Side-chain edits in a minibinder against a bacterial rhodanese domain-containing protein

The binder covered a surface of a bacterial rhodanese domain-containing protein where a helix near the start of the chain, neighbouring loops and a helix near the end come together. This surface mixed charged side chains with an exposed tyrosine and a low, nonpolar stretch rich in alanine and glycine. All structures and binding outcomes described here were computed from models of the complex, and none was measured.

Target sequence: MVARKTIDELLAQARAGLVRVGPHEARDAIRGGALLIDIRSESQRAADGIVPDAIWFARNVLEWRCDPSCEARDDRVGGLERRLIVMCDAGYQSSLGAATLQQLGFASATDLVGGFQAWRAAGLQVAALVETSETR

Starting sequence of the 92-residue binder: SYQQVEVEAKGKTYVVRVYKESKNTYRGEVYDEDGEELLTSLTIIAPPGVDIVDVLVAKGEDAKYAPARIQLFDEDGNVYEGNLEDVLEKVL

Predicted structure:
């Protein structure tokens, strides 16, 4: 029988393996070649805007868009050595996503503390969502 | 409007006023004991449905989940996870 865990326990366990980054550290990492992945819903992006340098994979497809063995993989993800920074809205679901990406082999995968909300609160660049050719 | 709490850190009492900024985001203004001098400000992020003040001041066994529920940032953007007492011990 598998022992039950609460969501707080799952988050703590996921985060134990992550070197999580705040907004300014994430911006600096992106400038150094890390990839910021926005996993928010299309409605959240439409309502609140986007981070211009991020790519978008909705949470429900994140693993398939990243996994090297998957036909749906997006080439922009790069190799397993690349630092992937997952950004959700508030920095909770992204911790679970980042931990799963580490299981896929992205040893440096992590997430953004406070998510998009913290990025915006830090005064970092945000843009309105506009039509784009990028896949989801 | 704001919610106000008193927090002890480093043997001193501070008054913290918590303002809601957006759906998951709050601003915490930290004042001296009399509530007159603003000492620093914090950005606070929480998941929906959390009573932010209860989590911020949680102690003992109730505090053990604060790091999973509350994300705090000082004015310089340094990240802290925990309750207000733990954060003020480091920031002040």
């Amino acid at each position: 029988m598998v022992a039950r865990k609460t969501i707080d326990e799952l988050l703590a366990q996921a985060r134990a393996g992550l070197v999580r980054v705040g907004p300014h550290e994430a911006r600096d990492a992106i400038r150094g070649g890390a990839l910021l992945i926005d996993i928010r819903s299309e409605s959240q992006r439409a309502a609140d805007g986007i981070v211009p340098d991020a790519i978008w994979f909705a949470r429900n497809v994140l693993e398939w868009r990243c996994d090297p063995s998957c036909e749906a993989r997006d080439d922009r993800v790069g190799g397993l050595e690349r630092r992937l920074i997952v950004m959700c809205d508030a920095g909770y679901q992204s911790s679970l996503g980042a931990a799963t990406l580490q299981q896929l082999g992205f040893a440096s995968a992590t997430d953004l503390v406070g998510g998009f909300q913290a990025w915006r609160a830090a005064g970092l660049q945000v843009a309105a969502l506009v039509e784009t050719s990028e896949t989801r | 409007s704001y919610q106000q709490v008193e927090v002890e850190a480093k043997g001193k009492t501070y008054v913290v006023r918590v303002y809601k900024e957006s759906k998951n985001t709050y601003r915490g203004e930290v004042y001296d004991e009399d509530g007159e001098e603003l000492l620093t400000s914090l950005t606070i992020i929480a998941p929906p449905g959390v009573d932010i003040v209860d989590v911020l001041v949680a102690k003992g066994e109730d505090a053990k989940y604060a790091p999973a529920r509350i994300q705090l940032f000082d004015e310089d953007g340094n990240v802290y996870e925990g309750n207000l007492e733990d954060v003020l011990e480091k920031v002040l």

In the starting model, the binder's second helix lay against target Asp8 and Arg15. Binder Ile45, Gln71 and Phe73, all on strands, covered the region around target Tyr92, Val113 and Gly114. Each candidate was made from, and compared with, the best design so far, called the parent sequence.

Candidate 1. The I45V and P67A variant was set against the parent sequence, and its predicted binding was weaker. Binder Ile45 had rested on target Ala90, Gly114, Gln117 and Ala118, with a backbone hydrogen bond to Tyr92. Pro67, in the binder's second helix, had bonded through its backbone to target Arg15. The variant could not be placed reliably on the target. Valine is one carbon shorter than isoleucine and may have left this shallow patch underfilled, but the pair did not separate the two effects. Neither edit was kept.

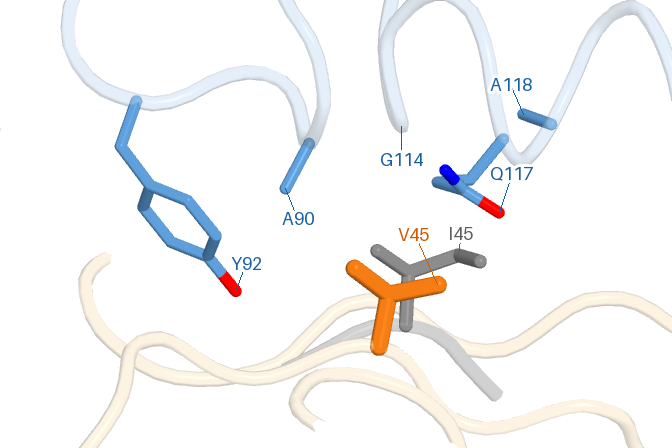
I45V beside target Ala90, Tyr92, Gly114, Gln117 and Ala118, with the old side chain in gray, the new one in orange and target residues in blue. Throughout, dashed lines are the polar contacts of just the one model drawn; a bond that most other predictions lack is treated as absent in the text.

Candidate 2. With P67F and F73N, the binder was expected to bind less tightly. In the parent, the ring of binder Phe73 lay across target Pro23, Val113, Gly114 and Ala118, while Pro67 made its backbone bond to Arg15. No dependable model of the complex emerged. A small polar amide is a poor substitute for an aromatic ring on a nonpolar surface, although the added bulk at position 67 could also have contributed. The parent was retained.

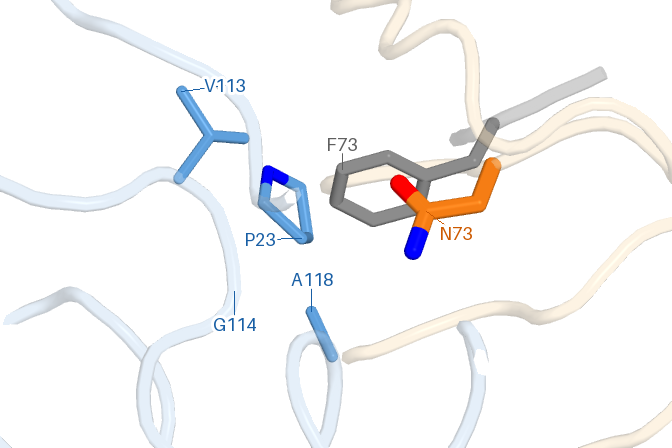
F73N with target Pro23, Val113, Gly114 and Ala118.

Candidate 3. The Q71L interface was predicted to be worse than that of the parent. Binder Gln71, on the fifth strand, had hydrogen-bonded to target Arg20 and Tyr92 and to the backbone of Ala90 and Gly114, while leaning on Tyr92 and Val113. With leucine, the binding position became uncertain. Leucine is similar in size but cannot donate or accept side-chain hydrogen bonds, so it probably left these polar target groups without a partner. The edit was discarded.

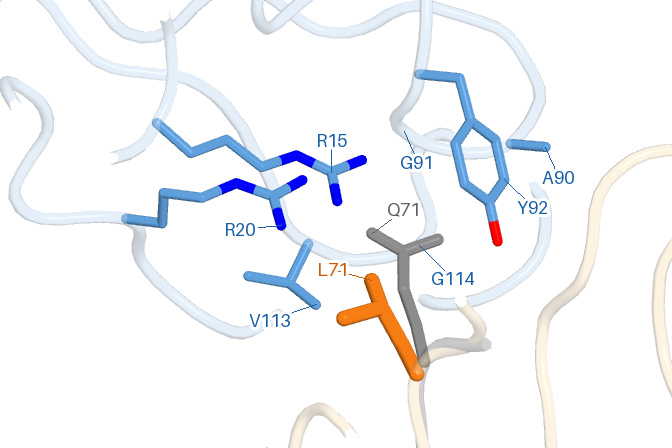
Q71L laid onto the earlier design's pose, near target Arg20, Ala90, Tyr92, Val113 and Gly114.

Candidate 4. Once R69Y was in the sequence, computed affinity was lower. Binder Arg69, in the second helix, had lain against target Asp8 and formed a salt bridge with it, and its backbone had bonded to Tyr92. The variant had no well-defined placement. Tyrosine lacks both the positive charge and the flexible reach of arginine, which suggested that pairing with Asp8 helped anchor this helix. Arg69 stayed.

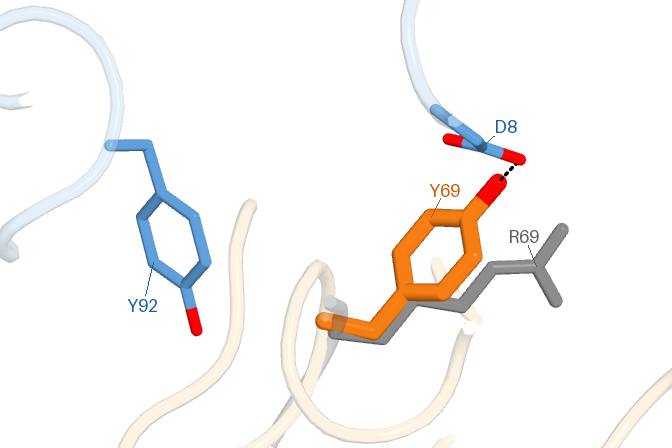
R69Y with target Asp8 and Tyr92.

Candidate 5. The combination of S22K and P67Q roughly matched the parent in predicted binding. Binder Ser22, on the second strand, had only grazed target Gln117, and the lysine brought a positive charge close to the likewise positive Arg120. Gln67 made no consistent target contact, so the backbone bond to Arg15 was gone. Neither change looked favorable, yet together they cost nothing evident, suggesting that both positions were peripheral. The parent was unchanged.

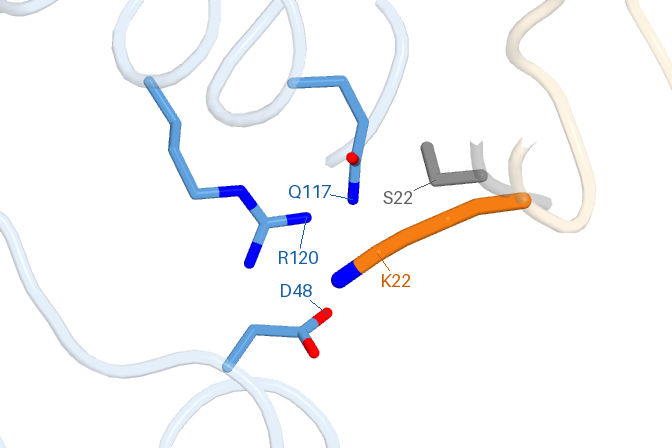
S22K with target Asp48, Gln117 and Arg120.

Candidate 6. When F73N was put into the binder alone, predicted affinity fell. The packing of binder Phe73 against target Pro23, Val113, Gly114 and Ala118 again gave way to a complex that could not be modelled with confidence. This edit was therefore enough to cause a loss without the P67F of candidate 2, most likely because asparagine could not cover the nonpolar patch. It was not kept.

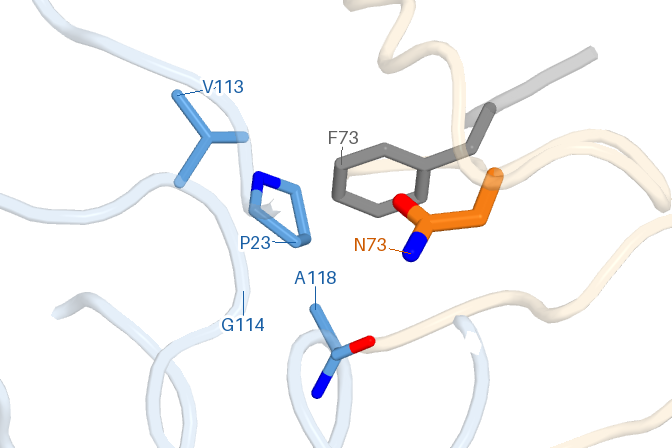
F73N as a single edit, beside target Pro23, Val113, Gly114 and Ala118.

Candidate 7. Set against the parent, the G77M variant showed far stronger predicted binding. Gly77, in a binder loop, had no side chain and only brushed target His24. Methionine reached across to target Ala118, Ala121 and Ala122. Elsewhere, binder Tyr65 gained contact with target Ala12, and the backbone of binder Asp76 bonded to His24. Alanines leave a helix face low and nonpolar, and a long, flexible side chain could plausibly settle there and bury additional surface. This candidate became the parent sequence.

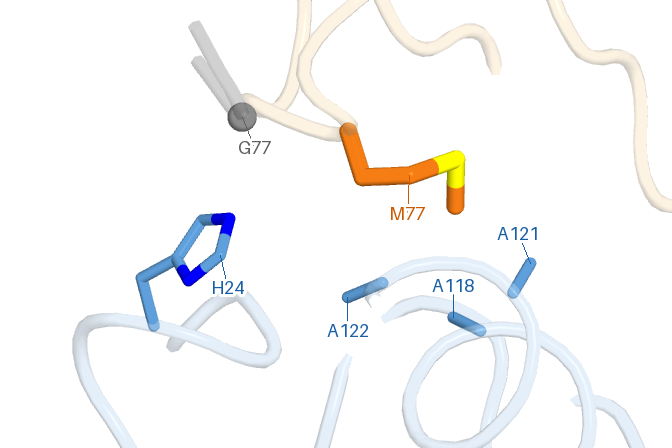
G77M with target His24, Ala118, Ala121 and Ala122.

Candidate 8. With Q71D and M77L, the binder was expected to bind far less tightly. Neither the hydrogen-bond network of binder Gln71 nor the packing of Met77 on the target alanines could be followed into the variant, whose placement was unreliable. Aspartate is shorter than glutamine and cannot donate hydrogen bonds to backbone carbonyls, while leucine is branched and has less reach than methionine. Either could have been responsible, and both were dropped.

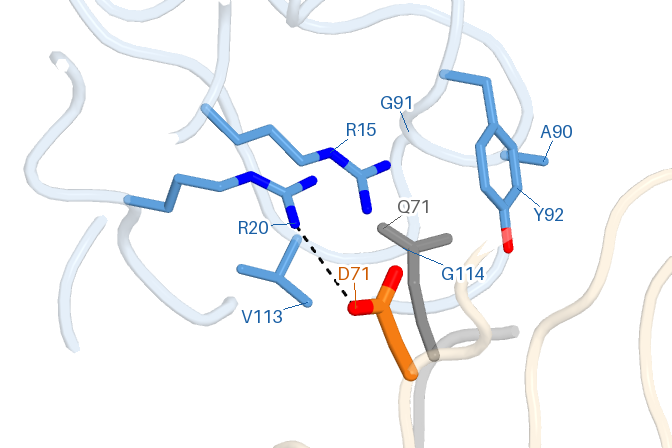
Q71D among target Arg15, Arg20, Ala90, Tyr92, Val113 and Gly114.

Candidate 9. For A46E with R69A, the modelled interface was much worse than the parent's. Binder position 46, on the fourth strand, stayed in marginal contact, with glutamate skimming target Ala90 and Tyr92. Ala69 kept the backbone bond to Tyr92 but lost the salt bridge and packing with Asp8. Binder Tyr65 left target Glu9 and Ala12, the backbone bond to Arg15 passed from binder Pro67 to Ala68, and Gln71 picked up target Gly91. The result agreed with a role for the Arg69 charge, although a cost from Glu46 could not be excluded. The parent was retained.

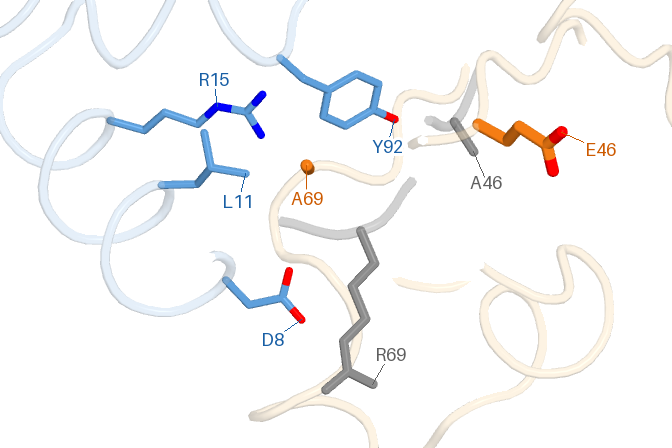
R69A and A46E with target Asp8, Leu11, Arg15 and Tyr92.

Candidate 10. Once A68F and M77F were in the sequence, computed affinity was about the same. In the binder's second helix, Ala68 had touched target Asp8, whereas Phe68 lay on Leu11, Ala12 and Arg15. Phe77 still covered target Ala121 and Ala122 but not Ala118, and binder Phe73 lost contact with Gly114. A gain at one site may have offset a loss at the other, or both edits may have been nearly neutral. Neither was carried forward.

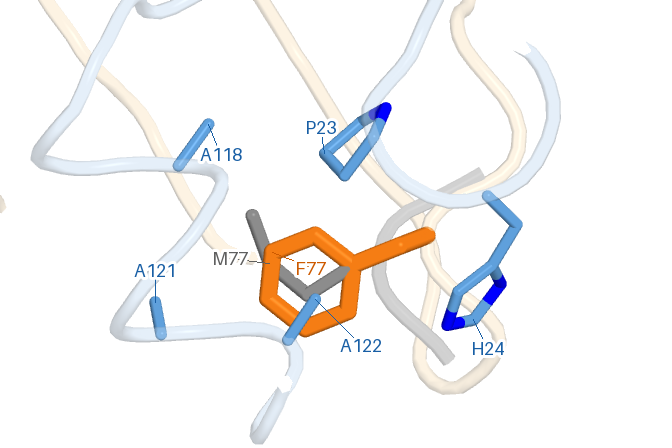
M77F with target Pro23, His24, Ala118, Ala121 and Ala122.

Candidate 11. The A68R and Q71Y pair fell far short of the parent in predicted binding. Binder Arg68 made only glancing contact with target Asp8 and Tyr92. Tyr71 hydrogen-bonded to target Arg15, Arg20 and the Gly91 backbone and packed broadly from Arg20 to Gly114, but lacked the glutamine's bonds to Ala90, Tyr92 and Gly114. Binder Asn24 also lost target Ala90, and Tyr65 lost Asp8 and Glu9. The ring may have displaced the binder despite its many contacts, or Arg68 may have been unfavorable so near target Arg15. Both edits were discarded.

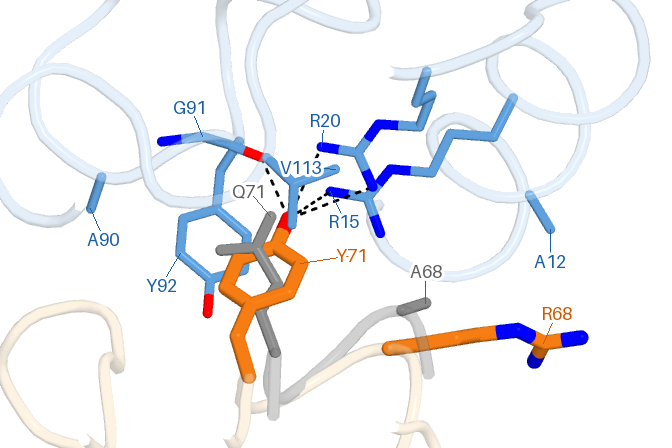
Q71Y and A68R with target Ala12, Arg15, Arg20, Gly91, Tyr92 and Val113.

Candidate 12. When P47L and A68L were put into the binder, predicted affinity rose. Leu47, in a binder loop, kept the proline's packing on target Tyr92 and added a backbone hydrogen bond to it. Leu68 extended the alanine's contact with target Asp8 to Leu11 and Ala12. The backbone of binder Ile70 also bonded to Tyr92, while Tyr65 lost target Glu9 and Ala12, and Arg69 no longer packed on Asp8. Better nonpolar coverage of the target helix and a closer fit around Tyr92 were both plausible causes, and neither edit could be credited alone. The pair entered the parent sequence.

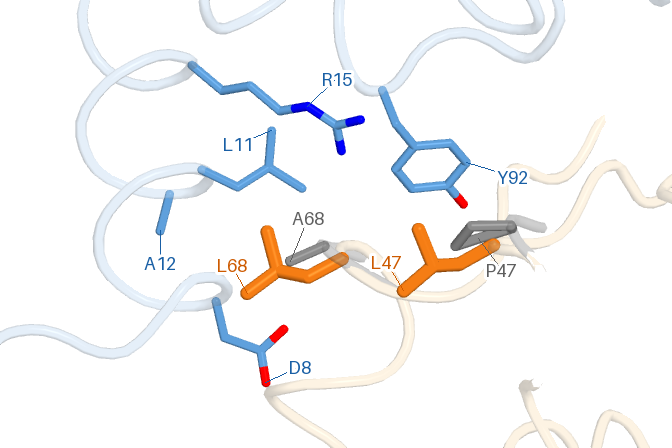
A68L and P47L with target Asp8, Leu11, Ala12, Arg15 and Tyr92.

Candidate 13. The N24D and P67A variant was compared with the parent, and its computed binding was stronger. Asn24, in a binder loop, had by now only slight contact with target Asp89 and Gln117. Asp24 packed on Gln117 and hydrogen-bonded to it through side chain and backbone, despite lying near the like charge of Asp89. Next to it, binder Lys23 gained a salt bridge to target Asp48 and contact with Gln117, and the Thr25 backbone bonded to Gln117. Ala67 had no lasting target contact, Leu47 lost its backbone bond to Tyr92, and Leu68 left Leu11. The newly engaged loop seemed the likelier source of the gain, though it was not isolated. Both edits were kept, and the presence of P67A here cast suspicion on I45V in candidate 1.

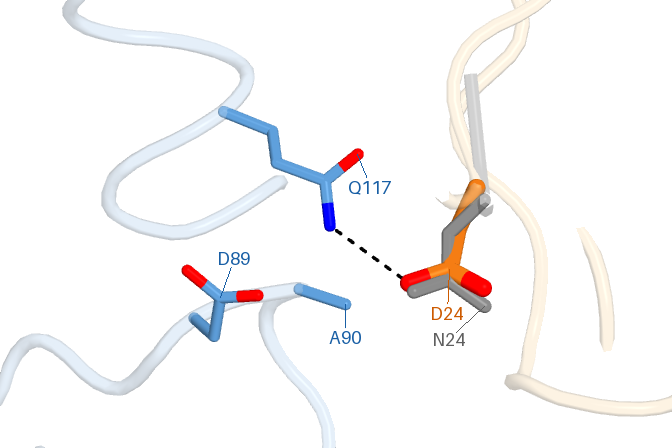
N24D with target Asp89, Ala90 and Gln117.

Candidate 14. With A46W, the binder was expected to bind much more weakly. Binder Ala46 had made only light contact with target Ala90 and Tyr92, and the tryptophan variant yielded no trustworthy complex. Light contact evidently did not imply spare room: the large ring may have crowded Tyr92 or disturbed the strand carrying binder Ile45. Alanine was retained.

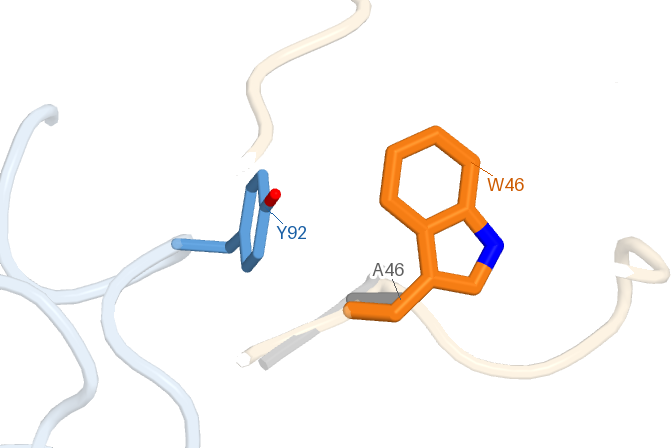
A46W laid onto the earlier design's pose, beside target Tyr92.

Candidate 15. The interface with R69L and F73W was predicted to be far worse than the parent's. Binder Arg69 had held its salt bridge to target Asp8 and backbone bond to Tyr92, and Phe73 had rested on Val113 and Ala118. The variant's position on the target was unresolved. Leucine removed the charge, as tyrosine and alanine had, and tryptophan may have been too large for the site of Phe73, but their shares were unknown. Neither was kept.

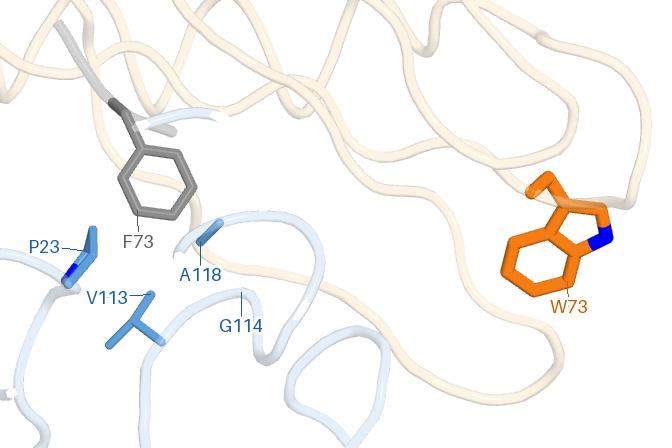
F73W laid onto the earlier design's pose, with target Pro23, Val113, Gly114 and Ala118.

Candidate 16. Once M77V was in the sequence, computed affinity was far lower. Binder Met77 had spanned target Pro23, Ala118, Ala121 and Ala122, and with valine no convincing placement was found. Hydrophobicity alone was apparently insufficient. Valine is short and branches next to the backbone, so it probably could not reach a surface that methionine and phenylalanine had both contacted. Methionine stayed.

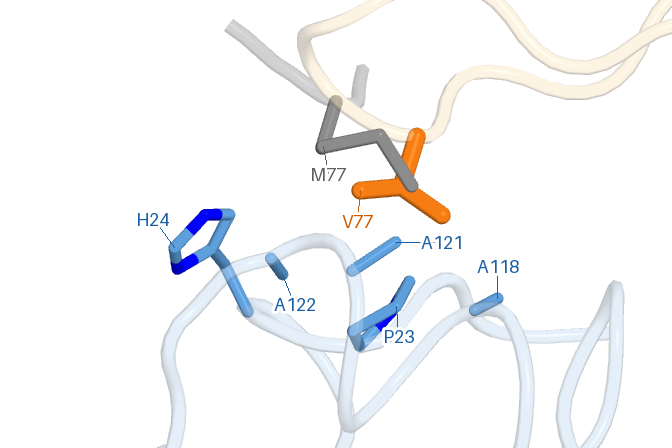
M77V with target Pro23, His24, Ala118, Ala121 and Ala122.

Candidate 17. K23T underperformed the parent in predicted binding. In the parent model, binder Lys23 formed salt bridges with target Asp48 and Asp89 and lay against Gln117, whereas Thr23 made no persistent contact. The neighbouring Asp24 lost its bonds and packing with Gln117, and new bonds to target Tyr92 from the Ile45 backbone and Gln71 did not compensate. The lysine probably held the loop in place and tempered the repulsion between binder Asp24 and target Asp89. The edit was not kept.

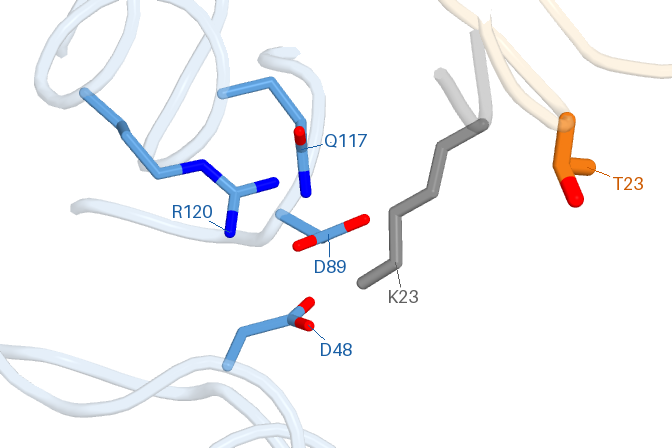
K23T with target Asp48, Asp89, Gln117 and Arg120.

The best design overall was candidate 13, which carried N24D, P47L, P67A, A68L and G77M. It was predicted to bind far better than the starting design, and its interface was modelled with confidence.

Final sequence: SYQQVEVEAKGKTYVVRVYKESKDTYRGEVYDEDGEELLTSLTIIALPGVDIVDVLVAKGEDAKYAALRIQLFDEDMNVYEGNLEDVLEKVL

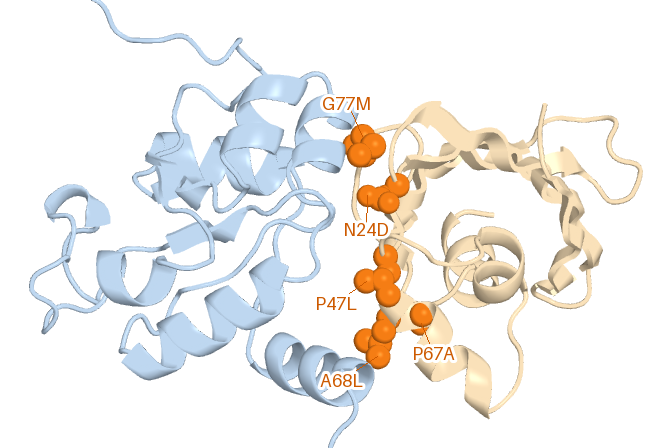
The whole final complex, with the target in pale blue, the binder in pale orange and side chains that differ from the start as orange spheres.

For this target, the predictions favored a polar centre flanked by fitted nonpolar side chains. The centre was binder Gln71, whose amide bonded to target Arg20 and the Ala90 and Gly114 backbone, with binder backbone at positions 68 to 70 bonding to Tyr92. The low surface around target Val113, Ala118, Ala121 and Ala122 favored phenylalanine at binder position 73 and a long hydrophobic side chain, preferably methionine, at 77. Ile45 and the Leu47 and Leu68 pair supplied further packing, though none was tested singly. At the edges, the models favored positive charges facing target acids, with Arg69 at Asp8 and Lys23 at Asp48 and Asp89, alongside Asp24 bonding to target Gln117. Binder positions 22 and 67 appeared tolerant. The predictions argued against removing either positive charge, replacing the amide at 71, placing a small polar residue at 73, using a short branched residue at 77, or adding a bulky ring at 46.